The target was the RNA polymerase sigma-70 factor from Flavobacteriaceae, possibly a single domain of it.

Target sequence: MYKGKQHPRSLEGFKSLFDTLYPPLCLFANKYLNDMDTAEDIVQEVFIKVWEQDIQYINFYAAKSFFYKSVRNRCLDYLKSKYHRSVIQSPDIDFEKIVTEEFFLTQLTIIDTYSQLETAIKQLPTKCERIIRLSLNEYTIKEIADELAISKNTVKSQKRIAYEKLRHSLGSLLNIF

Starting minibinder sequence: MERTYMVIIIIVLRKSGEIEPEDAEELEKYLEKAQKFFDDDSDDYEELRRIMRKLEELFERVMSKVYRRRSQ

The predicted pose of the binder on its target:
Amino acid sequence: MYKGKQHPRSLEGFKSLFDTLYPPLCLFANKYLNDMDTAEDIVQEVFIKVWEQDIQYINFYAAKSFFYKSVRNRCLDYLKSKYHRSVIQSPDIDFEKIVTEEFFLTQLTIIDTYSQLETAIKQLPTKCERIIRLSLNEYTIKEIADELAISKNTVKSQKRIAYEKLRHSLGSLLNIF
Amino acid sequence: MERTYMVIIIIVLRKSGEIEPEDAEELEKYLEKAQKFFDDDSDDYEELRRIMRKLEELFERVMSKVYRRRSQ
């Protein structure tokens, strides 16, 4: 009966979507483009469109699905336009592969697994987390030891502990059993 | 940062016992090649690029199997 009373768009709700989805969407777009600046531009355009058109979603999964499909479609359109009108041959882009649903869902699974890894890292004991974060920023064991003022042996042992905890967390989250 | 997340996930999953044994074996092989590259302080960056590309291919194969398992 009454479908006309929709709430005005919520800045708080939009910001929550942006904070949650923008980083993984940029990584996802980069899987297509291998150009993070263009990936960021495309993802921003999708968020601007959603805001301007006051698009509403039944739940978070519907929003997530819409954003990923929209970003994929814009990435593919960008690539087709770039190489259709250019004398420069496309690089090693396998268009037959990247247009498939299988490629899309595989990349989505990878990006979801990266998000699950980030959650697992946040749940590590503080010392383990600091060591993993420095490793993610490409610090060597010596550099980590120097930064944290601990021995190399302590870095190695804490890193082993961290990987063991991550393996347990990811095994459960990936639902491999 | 994506490449480093991938490497951590590979390090974790290859010994989980939860992926196919042949996939785990291939992942272990190429992780050892990458480790040897760094242990030897090699400057053959074309070889490293080839090793990393192979790791990416193997990783995507493993993750496509994860996706298919979840969708069944």

All structures and changes in binding described here were predicted by a model, not measured.

## Trial 1

The starting binder, the initial reference, received Thr4Ile, Glu18Asp, Phe59Asn and Glu60Arg. Thr4 had touched target Leu136, Glu18 target Ile176 and Phe177, and Phe59 target Ile110 and Tyr114, while Glu60 had formed a salt bridge with target Lys97.

The variant was a far poorer predicted binder and could not be placed reliably. Losing aromatic packing and putting a positive charge near Lys97 were both plausible causes.

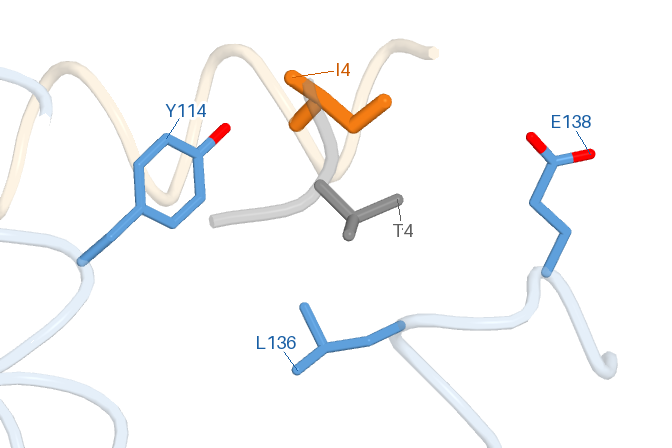
Thr4Ile near target Tyr114, Leu136 and Glu138, with the old side chain gray, the new one orange and target residues blue. These views use one predicted model apiece and draw its polar contacts as dashes; a bond that most other predictions lack is treated as absent in the text.

## Trial 2

Met1Ser and Ile11Phe changed a terminal residue that had grazed target Leu136 and Asn137, and a first-helix residue resting against target Tyr163.

The modelled interaction got weaker. Ser1 made a backbone hydrogen bond with target Glu138, and Phe11 spread across target Tyr163, Glu164 and Arg167. Despite further gains elsewhere, binder Val12 lost target Leu166, suggesting that the larger ring may have shifted the helix.

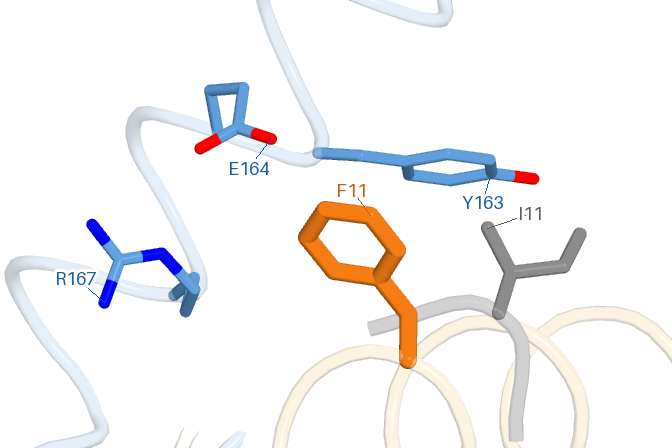
Ile11Phe beside target Tyr163, Glu164 and Arg167.

## Trial 3

Val12Leu was paired with Glu18Arg. Val12 had lain against target Leu166 and Arg167, and Glu18, in a loop, against target Ile176 and Phe177.

Predicted binding was essentially unchanged, and the reference stayed. Leu12 added target Tyr163, Arg18 kept the same neighbors, and binder Tyr67 lost target Thr109. The loop contact apparently depended little on charge, which would suit its nonpolar partners.

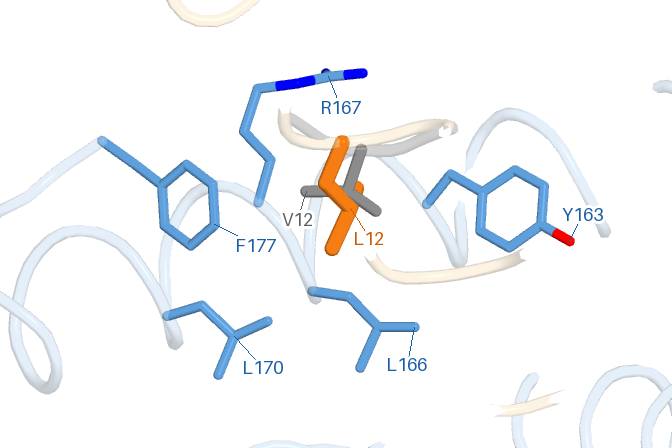
Val12Leu among target Tyr163, Leu166, Arg167 and Leu170.

## Trial 4

This trial combined Met1Leu, Glu18Tyr, Arg69Tyr and Arg70Tyr. Met1 had brushed target Leu136, Arg69 had brushed target Ile176, and Glu18 had contacted target Ile176 and Phe177. Arg70 had leaned on target Leu174 and hydrogen-bonded to its backbone.

The result was a predicted loss. Leu1 settled against Leu136, but Tyr18 and Tyr70 only skimmed target Gly171 and Leu173, respectively, and Tyr69 had no stable partner. A looser hold on the target's C-terminal stretch may have been responsible.

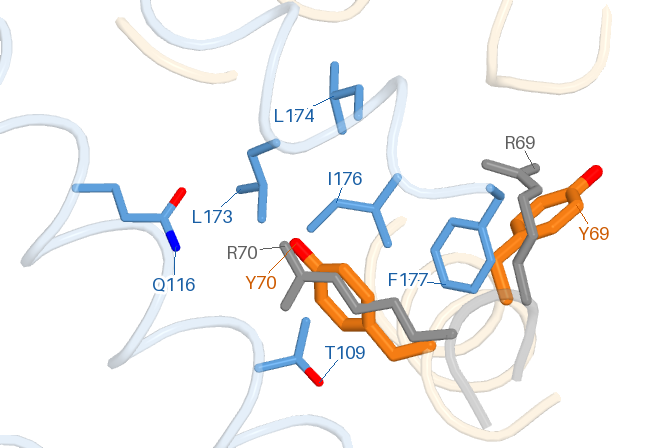
Arg69Tyr and Arg70Tyr near target Leu173, Leu174, Ile176 and Phe177.

## Trial 5

Glu2Thr, Thr4Tyr and Met6Leu in the first helix accompanied Tyr67His in the third. Glu2 and, marginally, Met6 had touched target Tyr114. Thr4 had met target Leu136, and Tyr67 target Leu105 and Thr109.

The variant was far inferior by the score. With no dependable bound arrangement to inspect, the loss could not be traced to any one mutation.

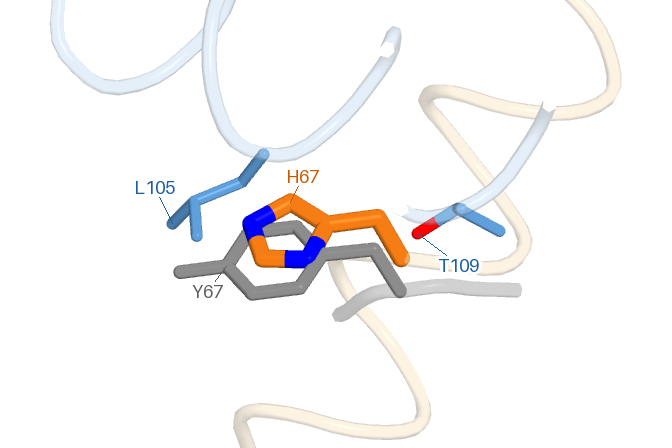
Tyr67His with target Leu105 and Thr109.

## Trial 6

Tyr5Leu and Lys15Gln both altered the first helix. Tyr5 had packed against target Tyr114, Leu117 and Leu136 and hydrogen-bonded to target Glu118, whereas Lys15 had only just reached target Arg167.

This was a poorer predicted binder. Leu5 kept the packing partners without the hydrogen bond, and Gln15 lightly touched target Tyr163 and Arg167. Branched leucine may have fitted this surface less well, although the effect of Gln15 could not be separated.

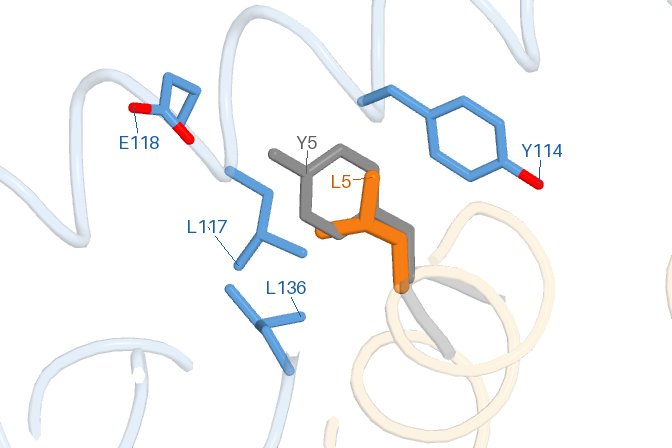
Tyr5Leu among target Tyr114, Leu117, Glu118 and Leu136.

## Trial 7

Glu2Lys reversed the charge of a residue lying against target Tyr114. Gln35Arg changed a second-helix residue with no lasting target contact.

A large predicted loss followed. Lys2 moved to target Leu27, Arg35 stayed off the interface, and binder Ser64 gained a hydrogen bond to target Glu102. Repulsion between Lys2 and nearby target Lys31 was a possible explanation.

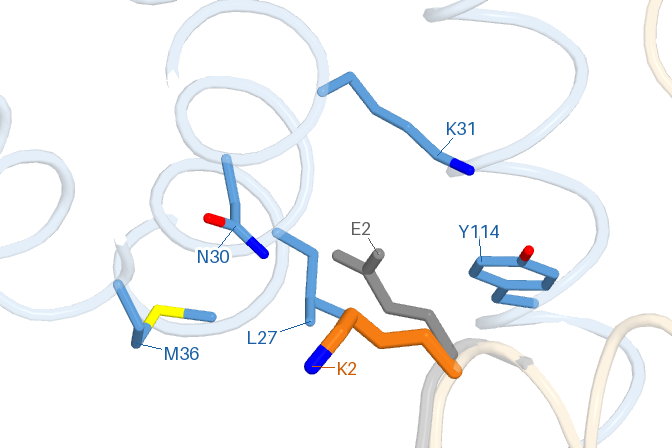
Glu2Lys near target Leu27, Asn30, Lys31 and Tyr114.

## Trial 8

Tyr67Phe and Arg69Met lay near the end of the third helix. Tyr67 had covered target Leu105 and Thr109, and Arg69 had made glancing contact with target Ile176.

The modelled interaction became much weaker. Phe67 retained only Leu105, Met69 packed against Ile176, and binder Ser64 again bonded to target Glu102. These modest changes did not explain so large a loss.

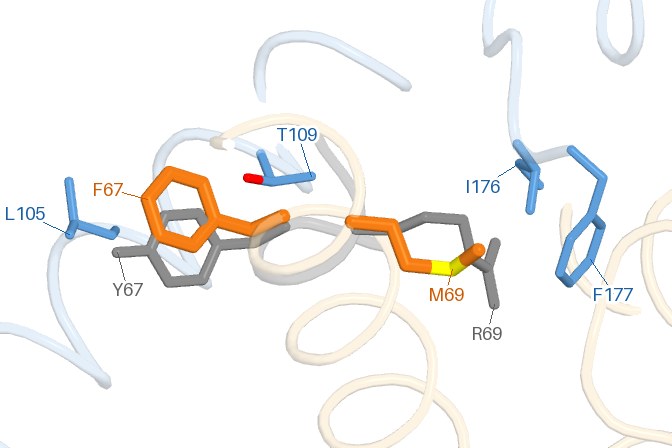
Tyr67Phe and Arg69Met with target Leu105, Thr109, Ile176 and Phe177.

## Trial 9

Ile8Val shortened a side chain seated among target Leu117, Leu136 and Tyr163, and Glu60Leu replaced the salt-bridge partner of target Lys97.

The pair gave a much poorer predicted binder, with no trustworthy placement on the target. An underfilled hydrophobic patch, the missing charge pair or both could have accounted for this.

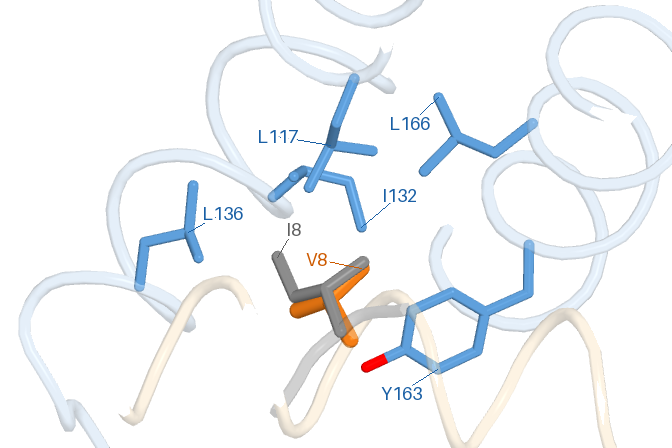
Ile8Val among target Leu117, Ile132, Leu136, Tyr163 and Leu166.

## Trial 10

The mutations were Glu2Asn, Met63Leu, Ser64Gly and Arg70Met. Glu2 had contacted target Tyr114, and Met63 target Thr109, Ile110 and Thr113. Ser64 had touched target Thr106, and Arg70 had bonded to the backbone of target Leu174.

By the score, the variant was greatly inferior, and its position on the target was uncertain. Glycine tends to destabilize helices and a methionine side chain cannot donate arginine's hydrogen bond, so either might have contributed.

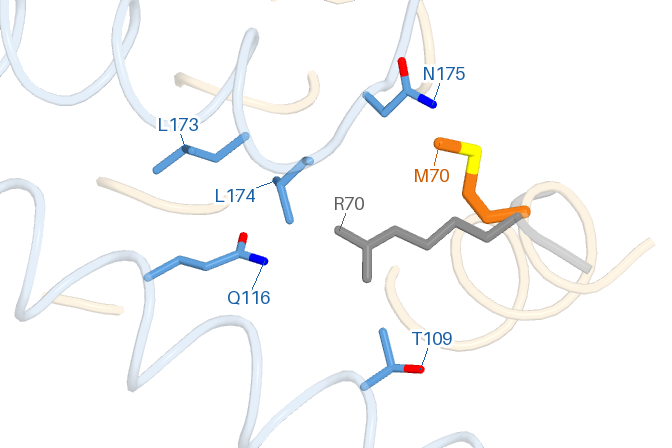
Arg70Met, overlaid on the reference pose, near target Leu173, Leu174 and Asn175.

## Trial 11

Glu2Asp and Arg70Lys each preserved charge. Glu2 had rested on target Tyr114, and Arg70 had held target Leu174 through packing and a hydrogen bond.

The modelled interaction stayed about level, so neither mutation was kept. Asp2 formed a salt bridge with target Lys31 and hydrogen bonds with Tyr114. Lys70 scarcely reached Leu174, and binder Tyr67 lost target Thr109. Gains at one end may have offset losses at the other.

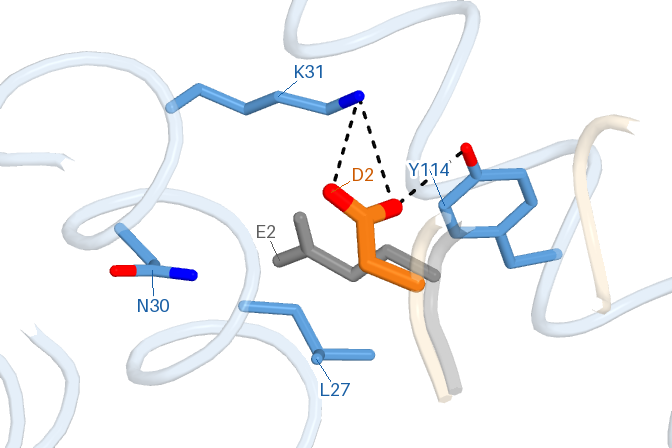
Glu2Asp beside target Leu27, Asn30, Lys31 and Tyr114.

## Trial 12

Phe38Tyr changed a second-helix residue without a regular target partner, while Tyr67Ala removed the ring that had lain over target Leu105 and Thr109.

The variant was a better predicted binder and became the reference. Tyr38 remained off the interface, Ala67 still touched Leu105, and binder Ser64 hydrogen-bonded to target Glu102. That bond had also appeared in poorer variants, so it was an insufficient explanation. Small, helix-favoring alanine may have seated the third helix better, or Tyr38 may have acted through the fold.

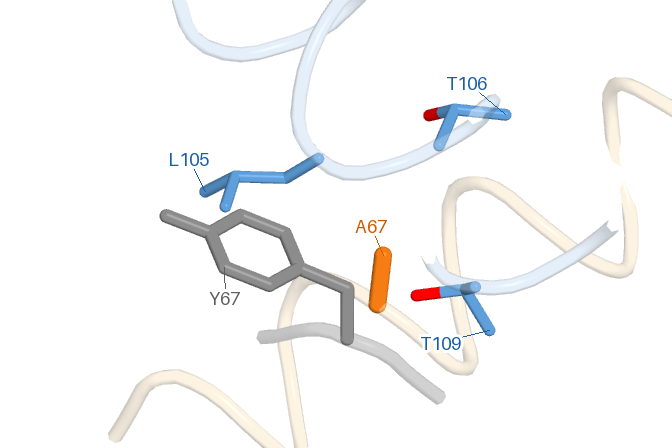
Tyr67Ala with target Leu105, Thr106 and Thr109.

## Trial 13

The new reference received Thr4Val, Ile9Ser, Lys15Leu and Glu60Asp. Thr4 had touched target Leu136, and Ile9 target Thr113, Tyr114 and Leu117. Lys15 had grazed target Arg167, while Glu60 had paired with target Lys97 and contacted target Ile110.

The predicted loss was large, and no reliable complex emerged. Polar serine probably suited the largely nonpolar site at position 9 badly, and the shorter Asp60 may have struggled to reach Lys97.

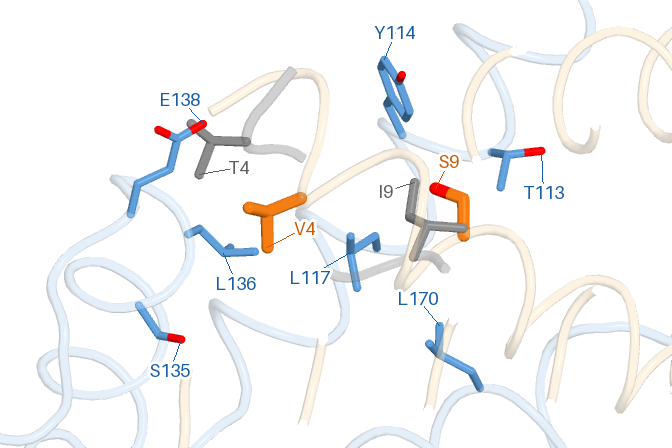
Ile9Ser and Thr4Val near target Thr113, Tyr114, Leu117 and Leu136.

## Trial 14

Met1Ser returned, now with Tyr5Met. In the reference, Met1 had no persistent contact, and Tyr5 lay against target Tyr114, Leu117 and Leu136 while bonding to target Glu118.

The modelled interaction got stronger, and both mutations were carried forward. Ser1 lightly touched target Leu136 and Glu138, Met5 kept Tyr114 and Leu117, and binder Val66 lost target Ile176. The contacts did not explain the gain, but the Glu118 bond appeared dispensable. Flexible methionine perhaps fitted where leucine had not.

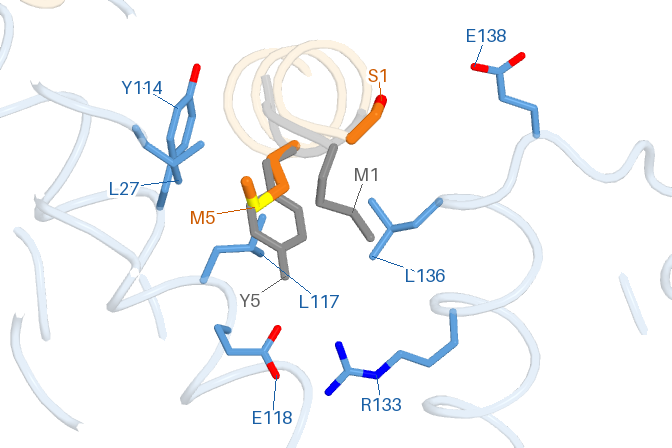
Tyr5Met and Met1Ser near target Tyr114, Leu117, Glu118, Leu136 and Glu138.

## Trial 15

Ile9Thr came with Phe59Lys, Glu60Phe and Ser64Asn. Ile9 had contacted target Thr113, Tyr114 and Leu117, and Phe59 target Ile110 and Tyr114. Glu60 had paired with target Lys97, and Ser64 had engaged target Glu102 and Thr106.

This variant was far inferior to the reference by the score and lacked a credible docking position. Polar groups at two hydrophobic positions, together with removal of the salt bridge, were the likely causes.

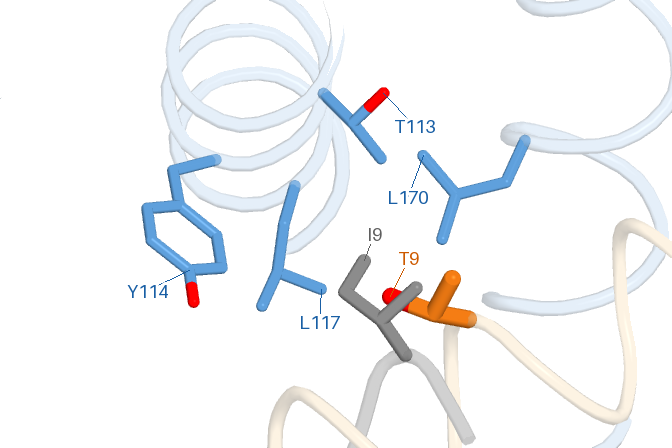
Ile9Thr, overlaid on the reference pose, among target Thr113, Tyr114, Leu117 and Leu170.

## Trial 16

Thr4Met, Ile8Leu, Ile9Val and Glu18Leu were made together. Thr4 had touched target Leu136 and bonded to its backbone. Ile8 had met target Leu117, Leu136 and Tyr163, and Ile9 target Thr113, Tyr114 and Leu117. Glu18 no longer had a consistent partner.

The result was a predicted gain, and the variant became the reference. Met4 lay against target Leu136 and Glu138, Leu8 added target Leu166, and Val9 gave up Leu117. Leu18 reached target Gly171, and binder Ser16 gained contact with target Arg167. Redistributed nonpolar bulk may have improved the fit, though no single mutation could be credited.

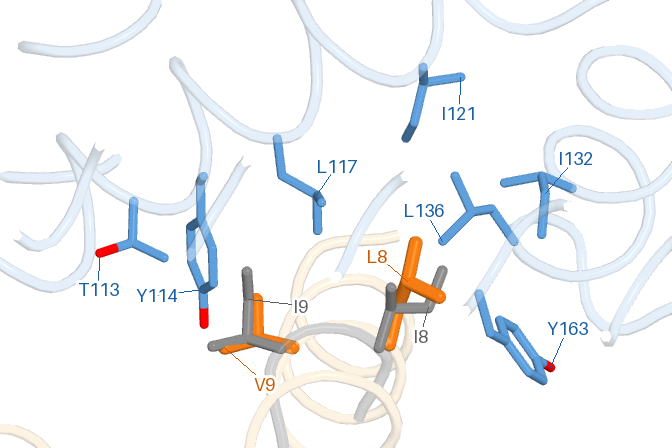
Ile8Leu and Ile9Val among target Thr113, Tyr114, Leu117, Leu136 and Tyr163.

## The resulting design

The best design came from trial 16 and was a far better predicted binder than the start. It carried Met1Ser, Thr4Met, Tyr5Met, Ile8Leu, Ile9Val, Glu18Leu, Phe38Tyr and Tyr67Ala.

Final sequence: SERMMMVLVIIVLRKSGLIEPEDAEELEKYLEKAQKFYDDDSDDYEELRRIMRKLEELFERVMSKVARRRSQ

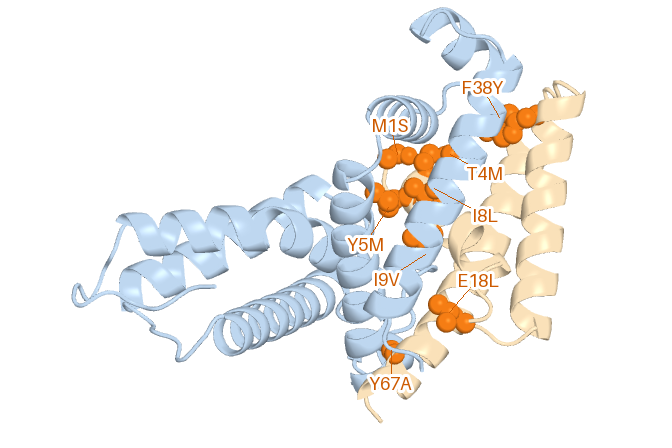
The whole final complex, with the target pale blue, the binder pale orange and side chains that differ from the start as orange spheres.

## What the predictions favored

The predictions favored a nonpolar face on the binder's first helix. Met4, Met5, Leu8, Val9, Ile11 and Val12 covered a target surface built around Tyr114, Leu117, Leu136, Tyr163 and Leu166. On the third helix, binder Phe59 and Met63 extended the packing around target Ile110, and a small Ala67 sufficed beside target Leu105.

Complementary charges bordered this core: binder Glu2 paired with target Lys31, binder Glu60 with target Lys97, and binder Arg68 with target Glu102, which also hydrogen-bonded to binder Ser64.

Because mutations always came in groups, preferences at single positions remained inferences. Within that limit, the predictions favored keeping an acid at binder position 2, glutamate at 60 and a leucine-sized side chain at 8, while avoiding lysine at 2, a bulky ring at 11 and polar residues at 9 or 59.